A methionine at the very start of the target chain lies in the middle of this binding site, beside an exposed strand edge. The target is pectate lyase from Campylobacter concisus, possibly a single domain of it, and the binder is an 84-residue minibinder. All structures and changes in binding described here are computed, not measured.

Target sequence: MLIGSRDSDGSSETRTITVAHNIFDNCAQRLPMARNAKVHVYNNFYDSKDGFYDQKYAIGVRFGSLVYAQNNYFTNGVKISYKCNKGTIFESGNIDLSKKGSVCEKLDKPPFEPPYKFKLTLASNVQNEVNKNAGTGKLAVIK

Starting binder: GKYYNKGSIRAIAIKNGKTKEIKISFSAPRKEAAVLAKETAEVDGASVTVEVSIDENGDLDVEFILSDPKSSLTVMSRLSNKKS

Predicted starting complex, target first:
Amino acid sequence: MLIGSRDSDGSSETRTITVAHNIFDNCAQRLPMARNAKVHVYNNFYDSKDGFYDQKYAIGVRFGSLVYAQNNYFTNGVKISYKCNKGTIFESGNIDLSKKGSVCEKLDKPPFEPPYKFKLTLASNVQNEVNKNAGTGKLAVIK
Amino acid sequence: GKYYNKGSIRAIAIKNGKTKEIKISFSAPRKEAAVLAKETAEVDGASVTVEVSIDENGDLDVEFILSDPKSSLTVMSRLSNKKS
């Protein structure tokens, strides 16, 4: 899941993308990968149980990105939860059981305020919640 | 069994209080690079494209292209690569 402008000249513009209530199962990488964007990643379930599938990383934090990650669940099948290259990340409320965890330097406060109201499910409940609603359910993002 | 890239994607494009929804479902065997789906919606003069493809390693790739940085996108999906 690749997020960002193909136009590198637009790095100063605000582009907001919300990735919420997703199931990522045996996906290699880029869940999402962000470049030149504000990305709110919350209440997602990340797993990889295929012994032949080389999972590389979950969330990519690239040039010009501001990533706000909340209440995600990364199972021990995930290799790297957050991989950074010249982007900025803040996280809170995540359950990170990944093999290597985060390879990022993290902020101590959110890099932006989401311009909408949203509700968080505790990371411990994310698997149950997304199994009911992923891909077909109501998105929690309004206005 | 064989490995398949499977998924459903619901993407909501938002600009100036207007919304447009893109829904994509796919099931394809892992193989060499291919575009599985490409859908574009327009909302308040901005275009949002969702492209689903398989890369040269047989791995799923989903790309979101927003023409206007003042538009926003909310994505809810179920993506998996499993034996069928």

In the starting model, binder strand 6 pairs backbone to backbone with the target between T16 and D25, while strand 5 pairs with target L2. Binder V62, F64 and V75 gather around the methionine, target M1. Each variant mutates the binder and is compared with the baseline, the best design so far.

## Variant 1

How does D59A+D61Y+V75I affect binding?

Prediction: It is computed to be unfavorable. Binder I75 keeps its backbone hydrogen bonds and reaches target I3 as well as M1. On strand 5, however, A59 gives up a hydrogen bond to target Y53, and Y61 rests against target R30 where aspartate made a salt bridge. The polar losses may outweigh the added packing.

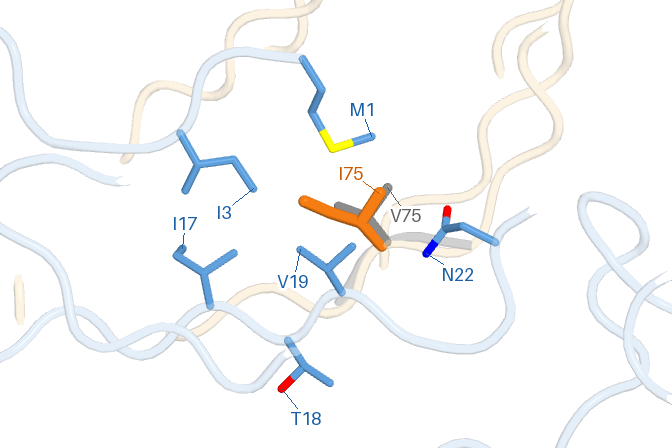
V75I near target M1, I3 and N22, with the old side chain gray, the new one orange and target residues blue. Throughout, dashed lines are the polar contacts of just the one model drawn; some don't hold up in repeat predictions, and the text doesn't count them.

## Variant 2

What follows from A34V+R78S+L79F?

Prediction: A large loss. Serine is too short to reproduce binder R78's contact with target I23 or its hydrogen bonds to the backbone of target V130 and N131. Binder F79 stays paired and adds target M1 to its contact with F24, though the ring may fit awkwardly. Position 34 remains off the interface.

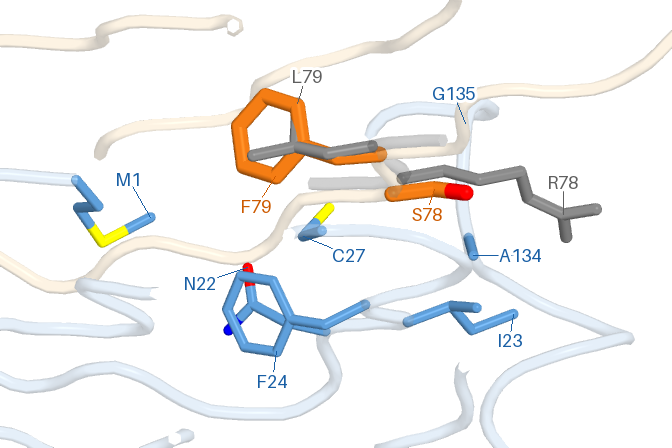
L79F and R78S beside target M1, I23, F24 and A134.

## Variant 3

What does M76I+R78S do?

Prediction: It is predicted to diminish binding. Binder M76 stretches across target H21, N133, A134, G137 and L139, whereas the shorter, branched isoleucine reaches only H21. Binder S78 merely grazes the target. Both mutations shorten the reach of strand 6, which probably explains the loss.

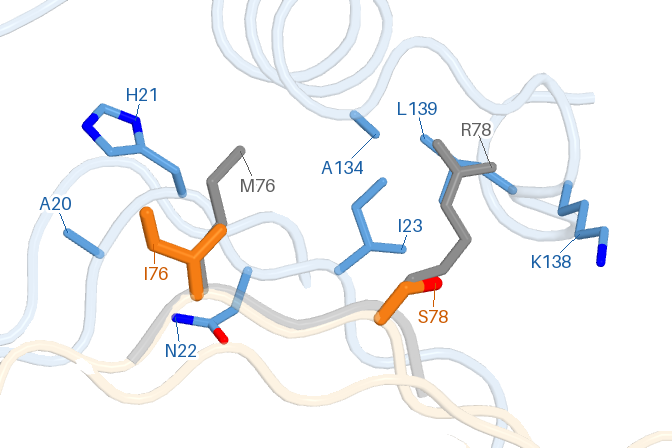
M76I and R78S near target H21, I23, A134 and L139.

## Variant 4

How does D61N+V62M+L73R fare?

Prediction: A large loss, and the binder cannot be placed reliably. In the baseline, binder D61 pairs with target R30, V62 touches target M1 and L73 lies against target I17. Removing a charge, enlarging the valine or putting arginine against a hydrophobic residue could each be responsible.

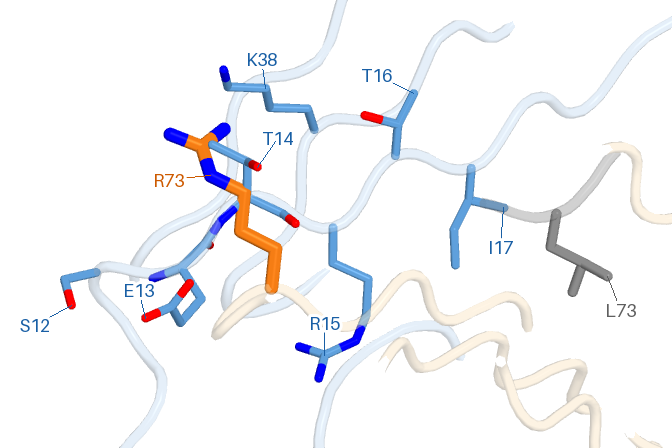
L73R near target R15, T16 and I17, with the variant laid onto the earlier design's pose.

## Variant 5

What is the effect of Y3R+S80N?

Prediction: It is computed to be unfavorable. Locally it looks attractive: binder R3, on strand 1, forms a salt bridge with target D50 and lies against F52 and Y53, while binder N80 adds a hydrogen bond to target D25. Yet binder R10, D59 and L66 all lose hydrogen bonds, so the new contacts may come at the expense of the overall fit.

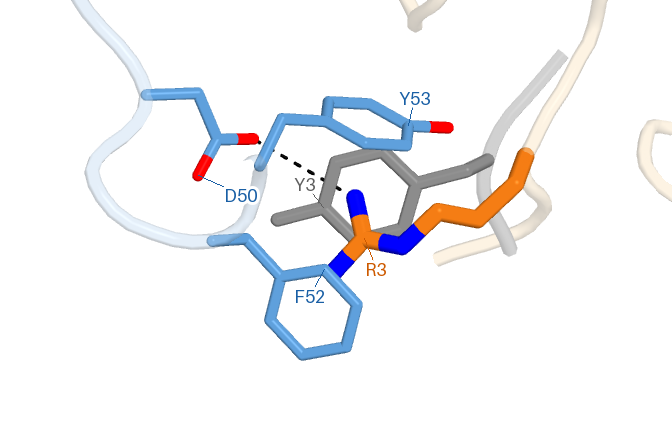
Y3R beside target D50, F52 and Y53.

## Variant 6

What happens with L66A+L79Y?

Prediction: It is predicted to diminish binding sharply. Alanine withdraws binder L66's packing against target R15 and I17, and the backbone hydrogen bond to R15 disappears. Binder Y79 reaches target C27 but loses its backbone pairing with target D25. The bulkier ring may push the strand out of place.

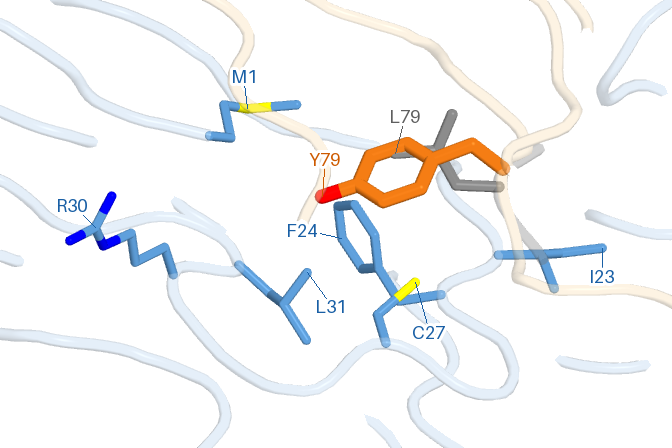
L79Y among target I23, F24 and C27.

## Variant 7

Does P69D+L73I+V75T help or hurt?

Prediction: A loss, although binder D69, in a loop, gains a salt bridge and backbone pairing with target R15. On strand 6, I73 no longer pairs with target T16, and the more polar T75 loses both target M1 and the backbone hydrogen bond to N22. Weakening this strand plausibly costs more than the loop gains.

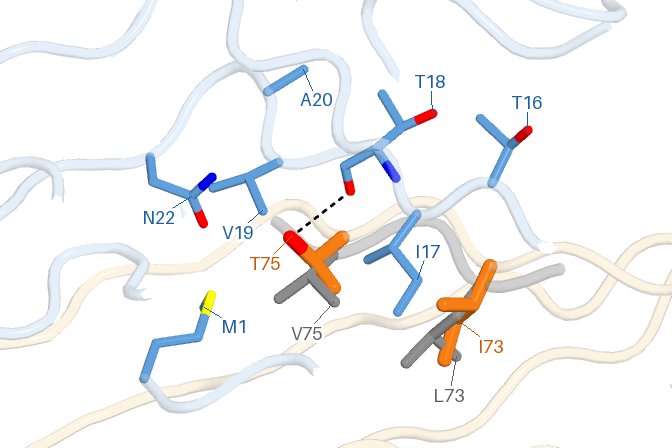
V75T and L73I along target M1, T16, I17 and N22.

## Variant 8

What does E63S+S77H change?

Prediction: It is computed to be strongly unfavorable, with no dependable model of the complex. Serine at 63 cannot keep the baseline's salt bridge to target R6. Binder S77 hydrogen-bonds to target N22 from within the paired strand, where a histidine ring may lack room. Without a reliable structure, both explanations are tentative.

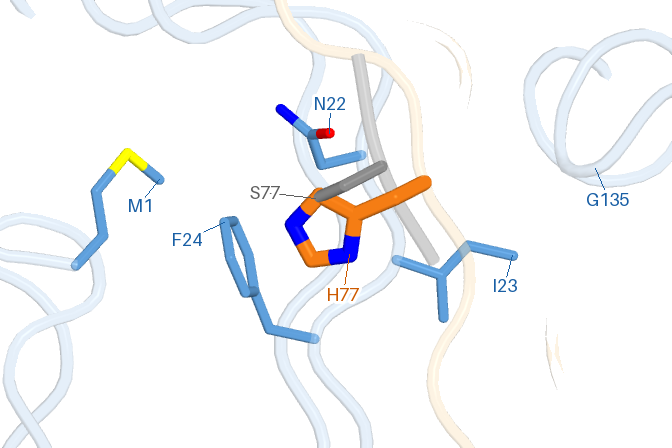
S77H near target M1, N22 and F24.

## Variant 9

How does D59M+S77N+K82Q compare?

Prediction: It is predicted to diminish binding. Binder M59 still touches target A28 and Y53 but drops the hydrogen bond to Y53. Binder N77 keeps its backbone bonds without serine's side-chain bond to target N22, and Q82 abandons lysine's salt bridge with target D25. Each mutation removes a polar interaction, and the bridge from binder D61 to target R30 also goes.

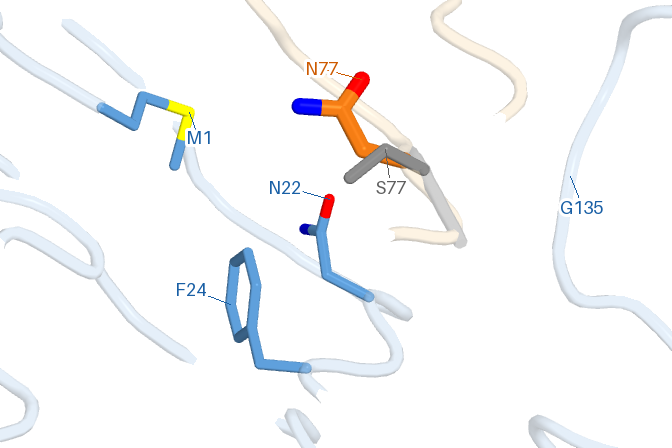
S77N beside target M1, N22 and F24.

## Variant 10

What comes of L66A+P69R?

Prediction: A loss. Binder A66 again only brushes target R15. Binder R69 finds hydrogen bonds to target S5 and the backbone of E13, but brings a positive charge close to target R15. Repulsion may contribute, along with looser contact around target M1 and L2 from binder V75 and F64.

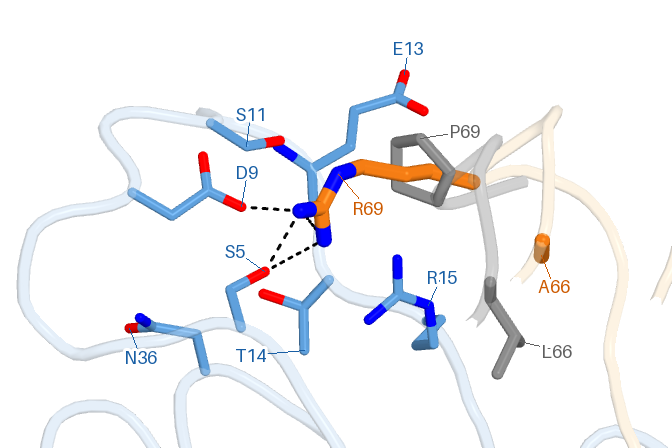
P69R and L66A near target S5, E13 and R15.

## Variant 11

What is the result of E63Q+V75F?

Prediction: It is computed to be strongly unfavorable. Binder Q63 reduces the salt bridge with target R6 to a neutral hydrogen bond. Binder F75 keeps its backbone bonds but, despite its size, loses contact with target M1. The ring probably cannot settle where valine sits.

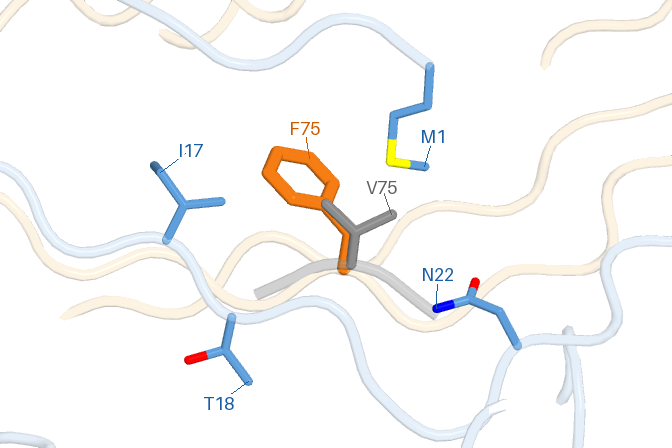
V75F near target M1, I17, T18 and N22.

## Variant 12

How does binding respond to E51S+E63N+L66F?

Prediction: A loss. Binder N63 still touches target L2 but no longer engages R6. Binder F66 covers target R15 and I17 as leucine does, yet loses the backbone hydrogen bond to R15. Position 51 stays clear of the target, so the lost polar contacts are the likelier cause.

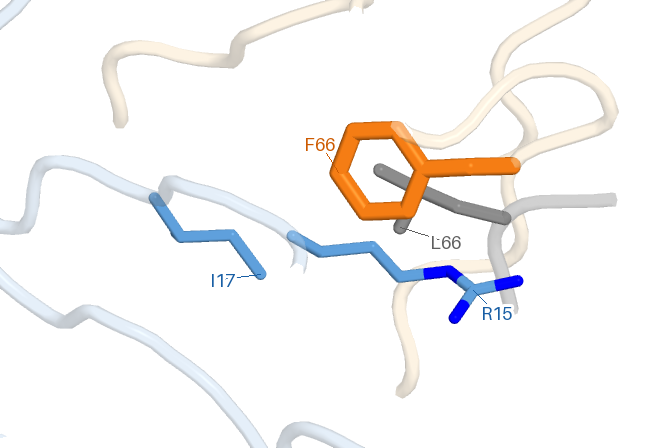
L66F beside target R15 and I17.

## Variant 13

What about R30Y+S80Q?

Prediction: It is predicted to diminish binding. Binder Y30, in a loop, lies against target Y53 as the arginine does, and binder Q80 stays against target D25. Apart from a lost backbone hydrogen bond between binder L66 and target R15, the contacts offer little explanation.

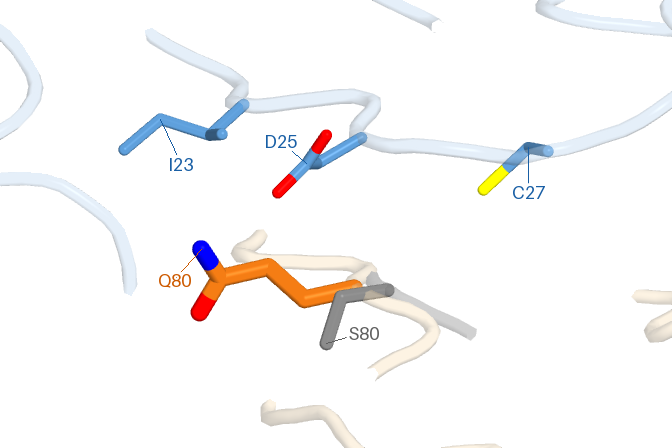
S80Q near target I23, D25 and C27.

## Variant 14

How does N5F+A37K fare?

Prediction: It is predicted to boost binding, and becomes the baseline. Neither position, on binder strands 1 and 3, has lasting contact with the target before or after. Salt bridges do appear elsewhere, from binder D55 to target R30 and from binder D59 to target K56. The effect is presumably indirect, perhaps through the binder's fold, and cannot be assigned to either mutation.

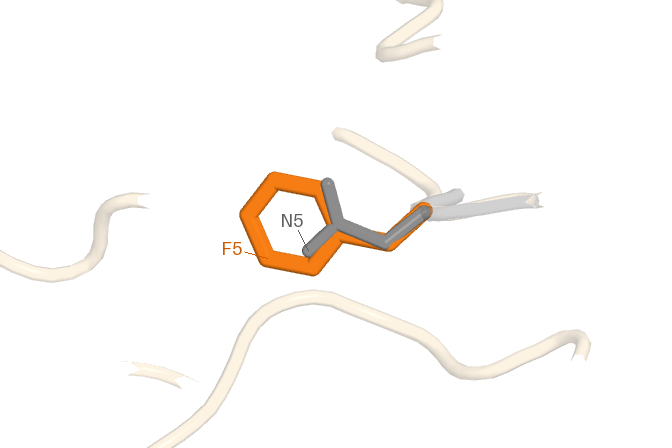
N5F, with no target residue close enough to be drawn.

## Variant 15

What does D61R+R78E+L79F do?

Prediction: A large loss. Binder R61 replaces an acidic partner of target R30 with a like charge, and the recently gained salt bridges from binder D55 and D59 vanish too. Binder E78 still touches target I23, while F79 loses backbone pairing with target D25. Charge mismatch and a disturbed strand may both contribute.

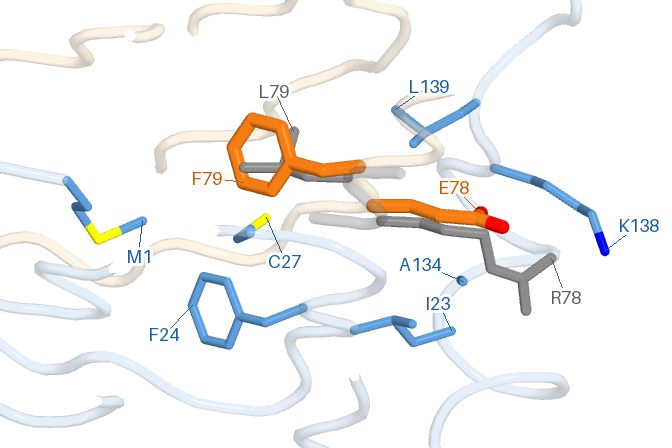
L79F and R78E near target I23, F24, C27 and A134.

## Variant 16

What follows from T19E+K23N+N57D?

Prediction: A gain, so these mutations join N5F+A37K in the baseline. In a binder loop, N57 only grazes target K56, whereas the similarly sized but charged D57 forms a salt bridge with it. That is the most direct explanation, although positions 19 and 23, on strand 2 and off the interface, could also matter.

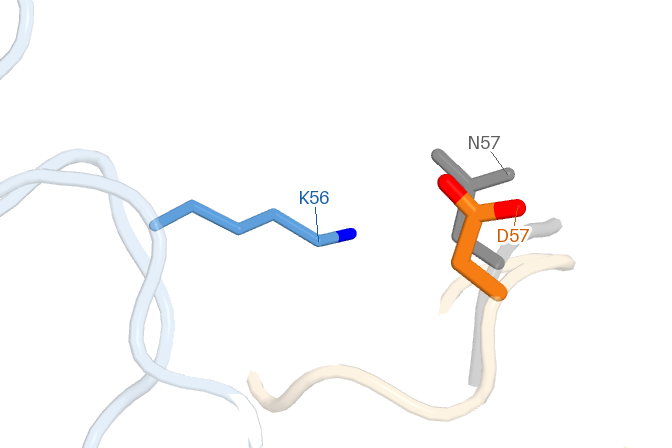
N57D beside target K56.

## Variant 17

What is the effect of I12V+D59H+L79M?

Prediction: It is predicted to diminish binding greatly. Binder H59 keeps contact with target A28 but loses aspartate's hydrogen bonds to Q29 and Y53 and its salt bridge to K56. The bridges from binder D55 and D57 go with them. Binder M79 preserves leucine's contacts and V12 gives up only a faint touch on target L139, so suspicion falls mainly on position 59.

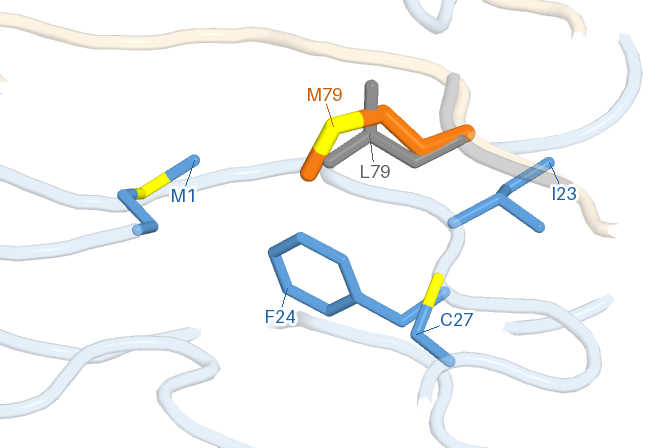
L79M among target M1, I23, F24 and C27.

## Variant 18

What happens with D68W+P69Q?

Prediction: It is computed to be strongly unfavorable. Binder W68, like the aspartate, scarcely meets target R15. Binder Q69 loses proline's packing and backbone pairing with R15, and binder S72 slips off target T16. Proline's rigidity may help shape this loop, and removing a negative charge near R15 may add to the cost.

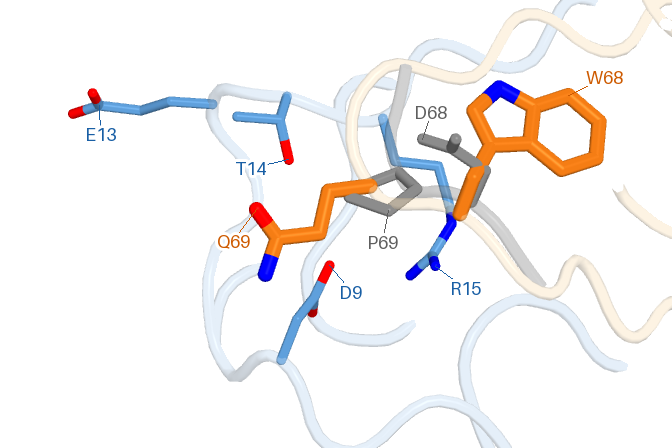
D68W and P69Q near target D9, T14 and R15.

## What the target wants

The best design is variant 16, carrying N5F+T19E+K23N+A37K+N57D. It shows a large predicted gain over the start, and its interface is modelled with confidence.

Final binder: GKYYFKGSIRAIAIKNGKEKEINISFSAPRKEAAVLKKETAEVDGASVTVEVSIDEDGDLDVEFILSDPKSSLTVMSRLSNKKS

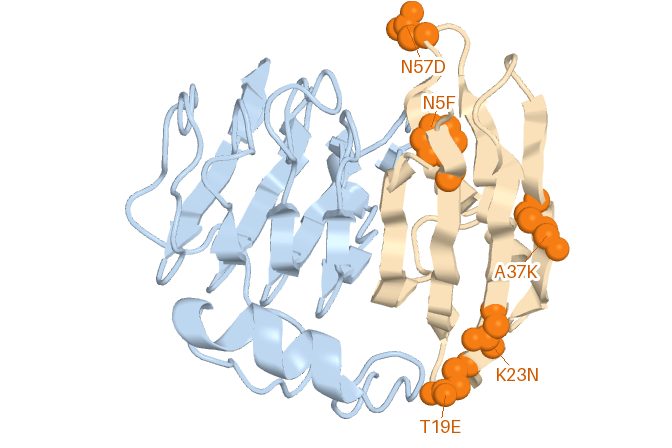
The final complex, with the target pale blue, the binder pale orange and side chains that differ from the start as orange spheres.

Every variant changes several residues, so preferences at single positions are inferences. The predictions favor preserving the backbone pairing of binder positions 73, 75, 77, 79 and 81 with the target from T16 to N26, and of 62 and 64 with target M1 and L2. Along these strands they favor the existing side chains: hydrophobic V62, F64 and V75 around target M1, leucines at 73 and 79 against target I17 and F24, and a small serine at 77 to hydrogen-bond with target N22. Long side chains suit 76 and 78, where methionine reaches target H21 and L139 and arginine reaches I23 and V130. Binder L66 and P69 suit the area around target R15, and glutamate remains the preferred residue at 63.

The predictions also favor an acidic patch, with binder D55 and D61 facing target R30, and D57 and D59 facing target K56. They weigh against stripping or reversing those charges, placing rings at 75, 77 or 79, shortening 76 or 78, and accepting a new side-chain contact at the price of established strand pairing.